The starting design was a 91-residue minibinder, modelled with its first and third helices lying against a largely helical patch of the target, a TetR-like C-terminal domain-containing protein from Paenibacillus.

Target: MRATYANRRVRPFDSAFYSIQTPDASPLLSHLGYSPASTFVRMYEHIGNNRETYQVMLKGVPGFGWRVLEVIKMSCYEGISALQPDTEQYRVSKDFFITYAAGAHLAIIVSWLENDLPYTPAYMAEQLTNVMGLGLYKAAGVQLVQQEQETN

Starting design: MARRRKSGIKHSRKVKLIVLSAATLFAKKQKAQAEEKLKKDPNDPEGQLEMKQYKGLKESIDEGKEAVENGDDEEADDWIQQIMDRMLRGD

Structure prediction before any mutation:
């Protein structure tokens, strides 16, 4: 059986990537049965540890941001596929969800790098996990009237 | 051994030099991290993976630098793409 949040070809080396645990995720994450903080903390730690490389590449190399996006999309794909293996349970397109989630990460990474890493990797991962777990408007403290377009 | 993959994507000379410089810095850090882990335990699987990743990246950087030096623009473009892939994916 593959590790739930590891790349399918990940060996113990990459499982050490997942075994470096942040403090337990906020109670909001426990509602999802998933601890995305460890995966995302590792991503933010990696980018922060290589900030000079990412800053230079993002600023000076056309298309590099799209390459980063594709890598983040793979992580999001693996994470959500593990949490929800039943494709019929998705309430939105899985591809739309993955692209939305990965895009949010990329935008936040760009802002974080531009502001000289004003927050720790753990804080960054926690904020995004809360937004993803609560949903955008609920994370902002907004109560939505139901406006779903369900077809039943 | 790094193996060139055709990409069809073109980059200016300035962009090629930016990528080579950034990748050299990245590779230096990757090597140092691997060496630290392998000093503690030569059989550390994470250190062994990182060293393999470093060697592949280093070969691609060396080939890319040579292609740029020789004026082999299409070859250099291909190596630049492969270097970026290795930095992001580790292979």
């Amino acid at each position: 059986m593959r590790a739930t949040y590891a790349n399918r070809r990940v060996r113990p080396f990459d499982s050490a990537f997942y075994s470096i645990q942040t403090p337990d995720a906020s109670p909001l994450l426990s509602h999802l049965g998933y601890s995305p903080a460890s995966t995302f903390v590792r991503m933010y730690e990696h980018i922060g540890n290589n900030r000079e490389t990412y800053q230079v590449m993002l600023k000076g190399v056309p298309g590099f941001g799209w390459r980063v996006l594709e890598v983040i999309k793979m992580s999001c794909y693996e994470g959500i596929s593990a949490l929800q293996p039943d494709t019929e349970q998705y309430r939105v397109s899985k591809d739309f969800f993955i692209t939305y989630a990965a895009g949010a990460h990329l935008a936040i990474i760009v802002s974080w790098l531009e502001n000289d890493l004003p927050y720790t990797p753990a804080y960054m991962a926690e904020q995004l996990t809360n937004v993803m777990g609560l949903g955008l408007y609920k994370a902002a403290g907004v109560q939505l009237v139901q406006q779903e377009q369900e077809t039943n | 051994m790094a193996r060139r993959r055709k990409s069809g994507i073109k980059h200016s000379r300035k962009v090629k030099l930016i990528v080579l410089s950034a990748a050299t810095l990245f590779a230096k850090k990757q090597k140092a991290q691997a060496e630290e882990k392998l000093k503690k335990d030569p059989n550390d699987p994470e250190g062994q993976l990182e060293m393999k990743q470093y060697k592949g990246l280093k070969e691609s950087i060396d080939e890319g630098k040579e292609a740029v030096e020789n004026g082999d623009d299409e070859e250099a473009d291909d190596w630049i793409q492969q270097i970026m892939d290795r930095m992001l994916r580790g292979d």

All structures and binding outcomes came from computed models of the complex, and none was measured.

On the binder's first helix, Val15, Ile18, Val19 and Ala22 covered target Met57, Gly60 and Val61, while Phe26 and Lys29 reached the stretch from target His46 to Thr53. On the third helix, Met84, Met87 and Leu88 met a mostly nonpolar surface around target Met57 and Phe64, and Gln81 and Asp85 made polar contacts with target Arg67. Each substitution was made on the best design so far, called the baseline.

## Design 1: p.Met87Gln

Binder Met87, on the third helix, rested against target Met57. With p.Met87Gln, the predicted association with the target deteriorated sharply. The glutamine only grazed target His46, Thr53, Tyr54 and Met57, the binder shifted, and its Met84 lost contact with target Arg67. A polar amide was probably a poor partner for the target's methionine.

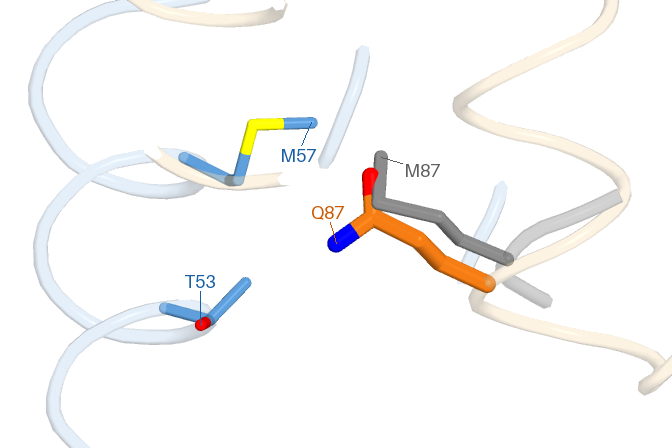
The p.Met87Gln substitution, with the old side chain in gray, the new one in orange, and target Thr53 and Met57 in blue. Throughout, dashed lines are the polar contacts of just the one model drawn; the discussion ignores those that don't recur across predictions.

## Design 2: p.Leu88Gln

Binder Leu88 sat among target Tyr54, Phe64, Arg67, Val68 and Val71. Binding was modelled for the p.Leu88Gln variant, and the result was a large loss relative to the baseline. The binder could not be placed reliably, so no new contacts could be read. Burying an amide in this mostly hydrophobic pocket was probably costly.

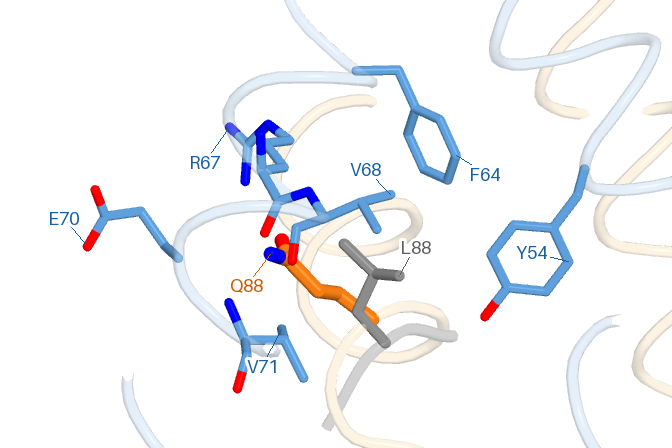
The p.Leu88Gln variant laid onto the earlier pose, with target Tyr54, Phe64, Arg67, Val68 and Val71.

## Design 3: p.Asp85Tyr

Binder Asp85 formed a salt bridge with target Arg67. The prediction for p.Asp85Tyr amounted to a neutral change, and the baseline was kept. The pose moved, and the tyrosine found no lasting partner, which suggested that this salt bridge was dispensable.

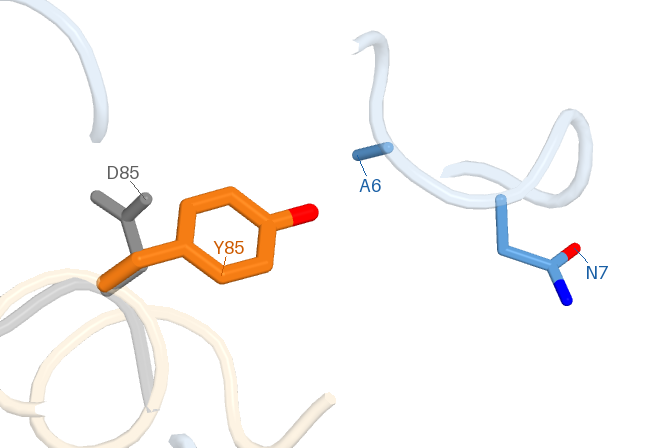
The p.Asp85Tyr substitution, with the old binder laid onto the new pose and target Ala6 and Asn7 drawn.

## Design 4: p.Phe26Val

Binder Phe26, on the first helix, lay across target His46, Asn50 and Thr53. The p.Phe26Val substitution yielded a binder expected to grip less firmly than the baseline. Valine still met target Asn50 and Thr53 but missed His46, and binder Ile18 came away from target Gly60 as the pose changed. That rearrangement, or valine's modest helix propensity, may have been responsible.

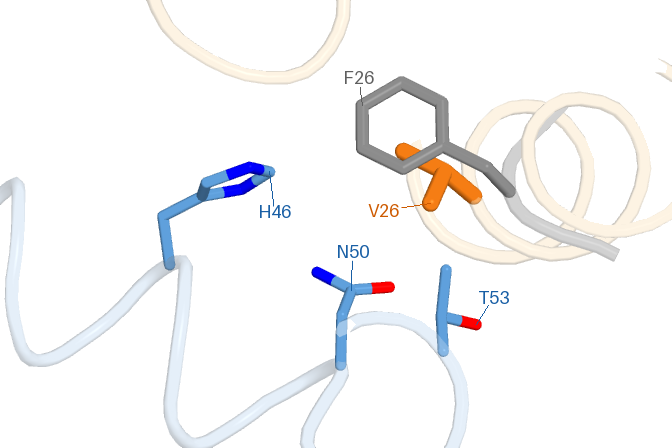
The p.Phe26Val substitution beside target His46, Asn50 and Thr53.

## Design 5: p.Pro45Glu

Binder Pro45, on the second helix, had no consistent contact with the target. With p.Pro45Glu, the computed hold on the target was essentially unchanged. Glutamate made no steady contact either, as would fit a position outside the interface.

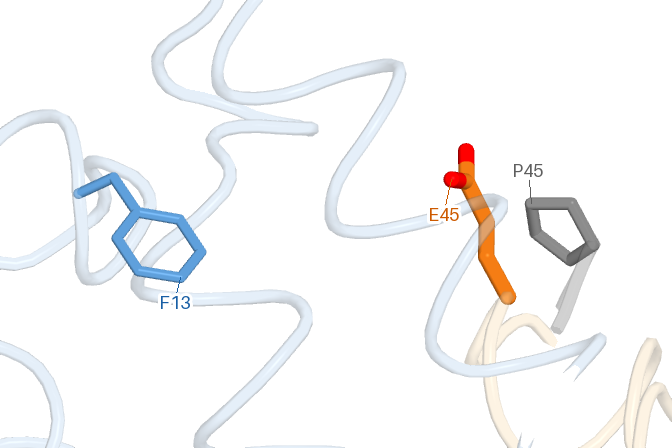
The p.Pro45Glu substitution, shown with target Phe13.

## Design 6: p.Phe26Ser

Serine replaced binder Phe26, whose ring touched target His46, Asn50 and Thr53. In the models, p.Phe26Ser counted as a neutral substitution for binding, and it was not carried forward. Serine only brushed target Asn50 and Thr53, so the ring appeared unnecessary. The contacts at this position did not explain why serine fared better than valine.

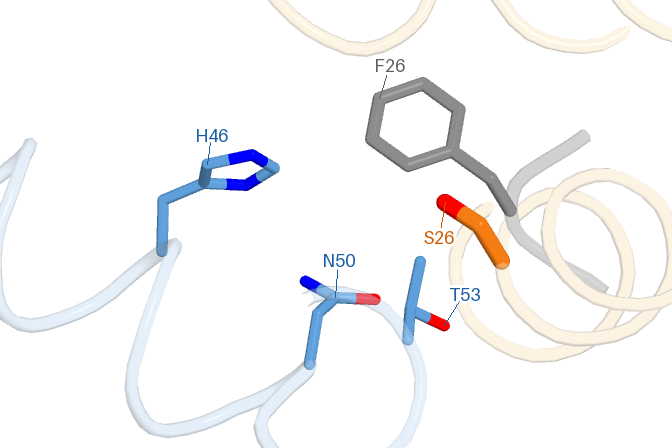
The p.Phe26Ser substitution beside target His46, Asn50 and Thr53.

## Design 7: p.Glu46Leu

Binder Glu46, on the second helix, had no regular partner on the target. With p.Glu46Leu, the predicted association seemed to hold, and the baseline stayed. Although the pose shifted, leucine also failed to engage the target, so its hydrophobic surface presumably went unused.

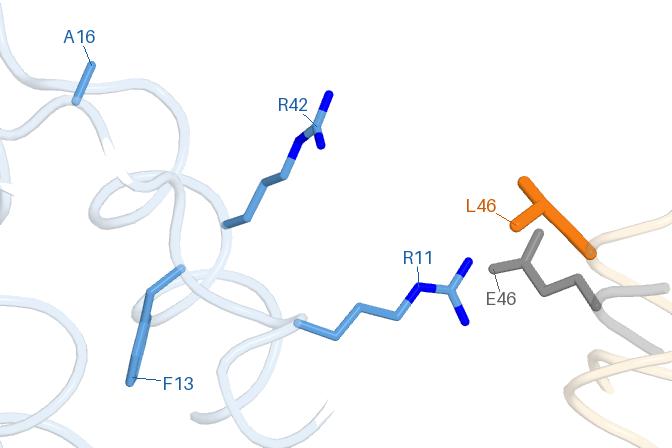
The p.Glu46Leu substitution, shown with target Arg11, Phe13, Ala16 and Arg42.

## Design 8: p.Ile18His

Binder Ile18 lay over target Gly60. Binding was computed for the p.Ile18His variant, and it fell far below the baseline. Histidine touched target Val56 and Gly60 and formed a hydrogen bond to the Val56 backbone. The added bond may not have repaid the cost of removing water from a polar ring and fitting it so close to the target helix.

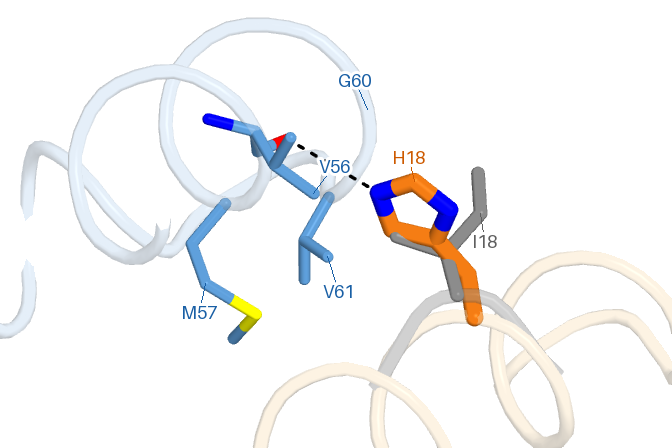
The p.Ile18His substitution with target Val56, Met57, Gly60 and Val61.

## Design 9: p.Val15Tyr

Binder Val15 touched Val61 in a target loop. The predicted verdict on p.Val15Tyr was a setback. Tyrosine reached target Pro62 as well as Val61, and the first helix gained further contacts with target Asn49, Val56 and Val61. However, binder Met84 lost target Phe64, and binder Leu88 lost target Val68. The larger ring may have tilted the binder at the third helix's expense.

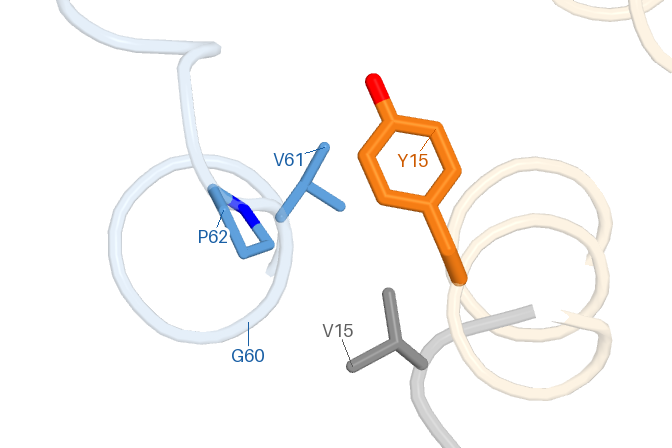
The p.Val15Tyr substitution beside target Gly60, Val61 and Pro62.

## Design 10: p.Leu88Phe

Phenylalanine replaced binder Leu88, which occupied the pocket formed by target Tyr54, Phe64, Arg67, Val68 and Val71. The p.Leu88Phe substitution yielded a binder predicted to grip far less firmly. In an altered pose, the ring met target Tyr54, Met57 and Phe64, while binder Met84 and Met87 lost target Phe64 and Met57, respectively. Hydrophobicity alone was apparently insufficient, and the rigid ring probably displaced its neighbors.

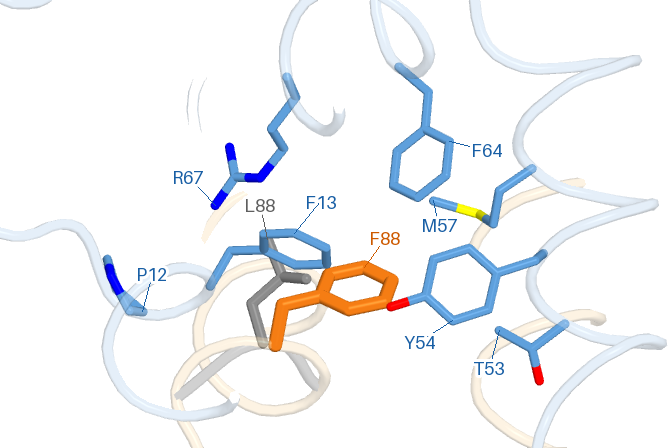
The p.Leu88Phe substitution, with the old binder laid onto the new pose and target residues including Tyr54, Met57, Phe64 and Arg67.

## Design 11: p.Leu88Val

The same pocket residue, binder Leu88, was changed to valine. With p.Leu88Val, the modelled hold on the target loosened. Valine kept target Phe64, Val68 and Val71 and added Phe13, but missed Tyr54 and Arg67. Binder Ile18 also left target Gly60, and binder Arg89 came near the similarly charged target Arg8. Valine seemed too short for the pocket, though less disruptive than glutamine or phenylalanine.

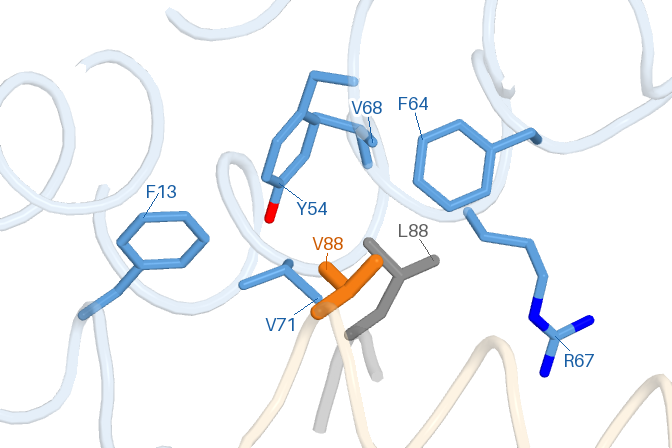
The p.Leu88Val substitution among target Phe13, Tyr54, Phe64, Arg67, Val68 and Val71.

## Design 12: p.Ala22Leu

Binder Ala22 set its methyl group against target Met57. The p.Ala22Leu substitution was a severe downgrade to predicted binding. No dependable pose emerged, so contacts offered no explanation, but the closely apposed helices probably left no room for leucine.

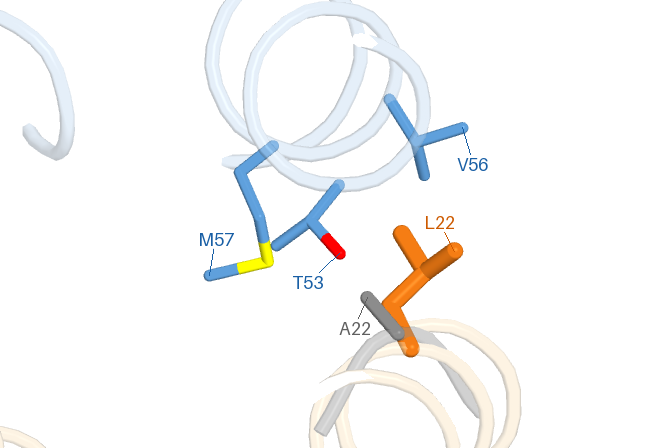
The p.Ala22Leu variant laid onto the earlier pose, with target Thr53, Val56 and Met57.

## Design 13: p.Lys29Arg

Binder Lys29 donated a hydrogen bond to the backbone of target Asn49. With p.Lys29Arg, the computed association appeared to stay level, and lysine was retained. Arginine kept the bond in a shifted pose and also leaned on Asn49. Either long, basic side chain seemed able to serve as the donor.

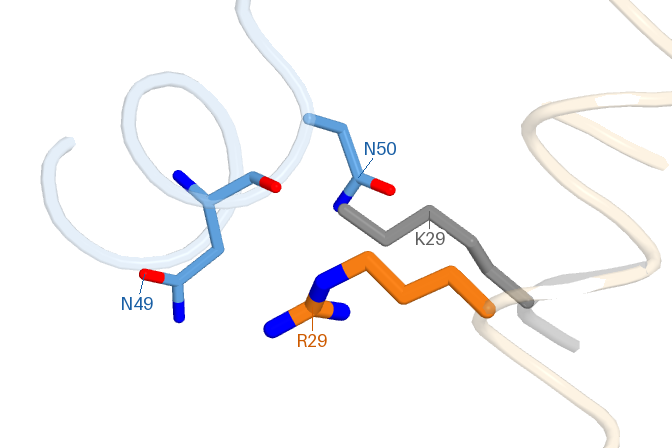
The p.Lys29Arg substitution beside target Asn49 and Asn50.

## Design 14: p.Ile9Tyr

Ile9, in a binder loop, made only glancing contact with target Arg67. Binding was modelled for the p.Ile9Tyr variant, and the result was parity with the baseline, which remained in place. The pose moved and tyrosine made no persistent contact, suggesting that this position contributed little.

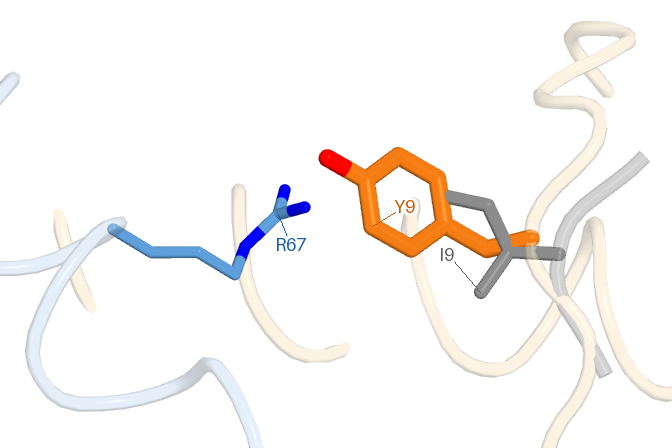
The p.Ile9Tyr substitution, shown with target Arg67.

## Design 15: p.Arg89Tyr

Binder Arg89, near the end of the third helix, just skimmed target Val71. The prediction for p.Arg89Tyr was an improvement, and this design became the baseline. Tyr89 settled against target Arg11 and Val71, and its backbone formed a hydrogen bond to Arg11. As the pose shifted, the backbone of binder Ala22 bonded to target Thr53, and binder Leu49 met target Arg9. In exchange, binder Met84 lost target Phe64, and binder Leu88 lost target Tyr54 and Val68. An uncharged ring plausibly offered better packing while removing a positive charge near an arginine-rich target loop.

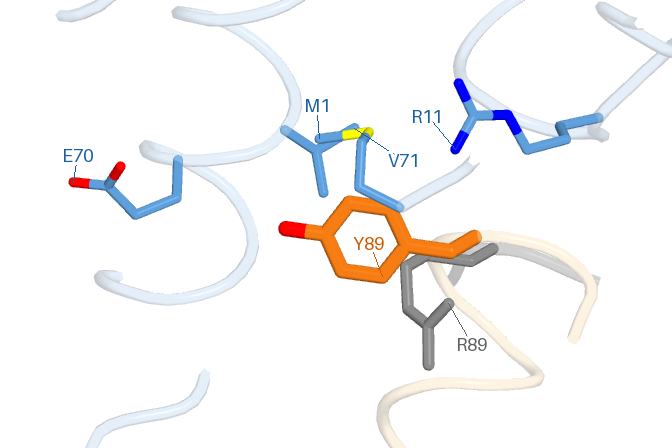
The p.Arg89Tyr substitution with target Met1, Arg11, Glu70 and Val71.

## Design 16: p.Gln81Glu

In the new baseline, binder Gln81 scarcely reached target Arg67, its original hydrogen-bond partner. With p.Gln81Glu, the predicted hold on the target tightened, and the substitution joined Tyr89 in the baseline. Glutamate formed a salt bridge with target Arg67. Adding a complementary charge with almost no change in size apparently outweighed two losses: the contact of binder Leu49 with target Arg9, and the bond from binder Tyr89 to target Arg11.

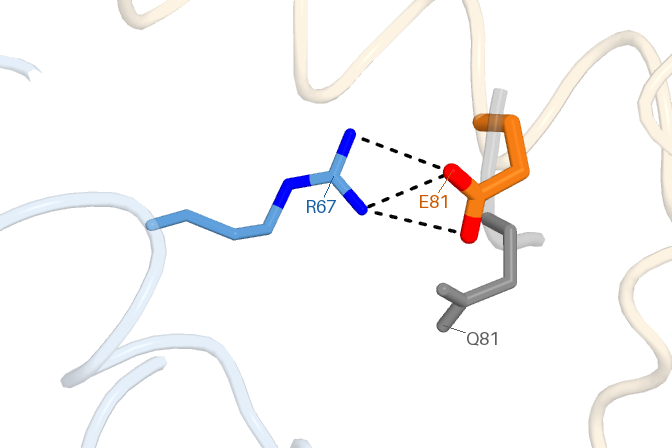
The p.Gln81Glu substitution beside target Arg67.

## Design 17: p.Met84Ile

Binder Met84 lay against target Met57 and Arg67 in this baseline. The p.Met84Ile substitution yielded a binder expected to grip about as firmly, and methionine was kept. Isoleucine preserved both contacts and added target Phe64, so either nonpolar side chain seemed adequate.

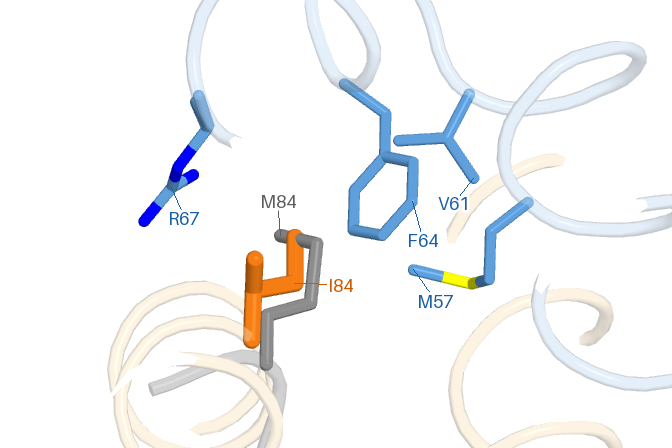
The p.Met84Ile substitution among target Met57, Val61, Phe64 and Arg67.

## What the predictions favored

The best design carried p.Gln81Glu and p.Arg89Tyr. Its interface was modelled with confidence, and its predicted binding was far better than that of the starting design.

Final design: MARRRKSGIKHSRKVKLIVLSAATLFAKKQKAQAEEKLKKDPNDPEGQLEMKQYKGLKESIDEGKEAVENGDDEEADDWIEQIMDRMLYGD

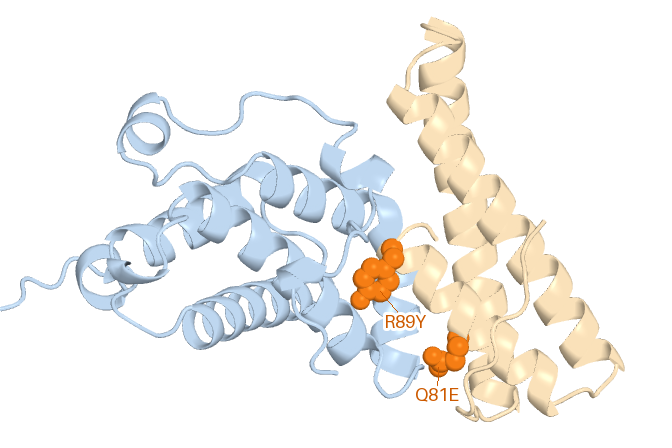
The whole final complex, with the target in pale blue, the binder in pale orange, and binder Glu81 and Tyr89 as orange spheres.

The predictions favored a closely fitted nonpolar core over target Met57, Gly60, Val61, Phe64 and Val71. On the binder's first helix, this meant compact aliphatic residues at positions 15 and 18 and a small alanine at 22, alongside the untested Val19. On the third helix, it meant methionine or isoleucine at 84, methionine at 87, and leucine at 88, where polar, larger and smaller replacements all fared worse.

Around that core, the models preferred an acidic residue at binder position 81 to pair with target Arg67, and an uncharged aromatic at 89, which finally rested on target Arg8 and Val71. Binder position 29 accepted lysine or arginine, and 26 accepted phenylalanine or serine but did worse with valine. The single substitutions tried at 9, 45, 46 and 85 made little difference. The changes to avoid were polar side chains at 18, 87 and 88 and extra bulk at 15, 22 and 88, even where these brought new contacts.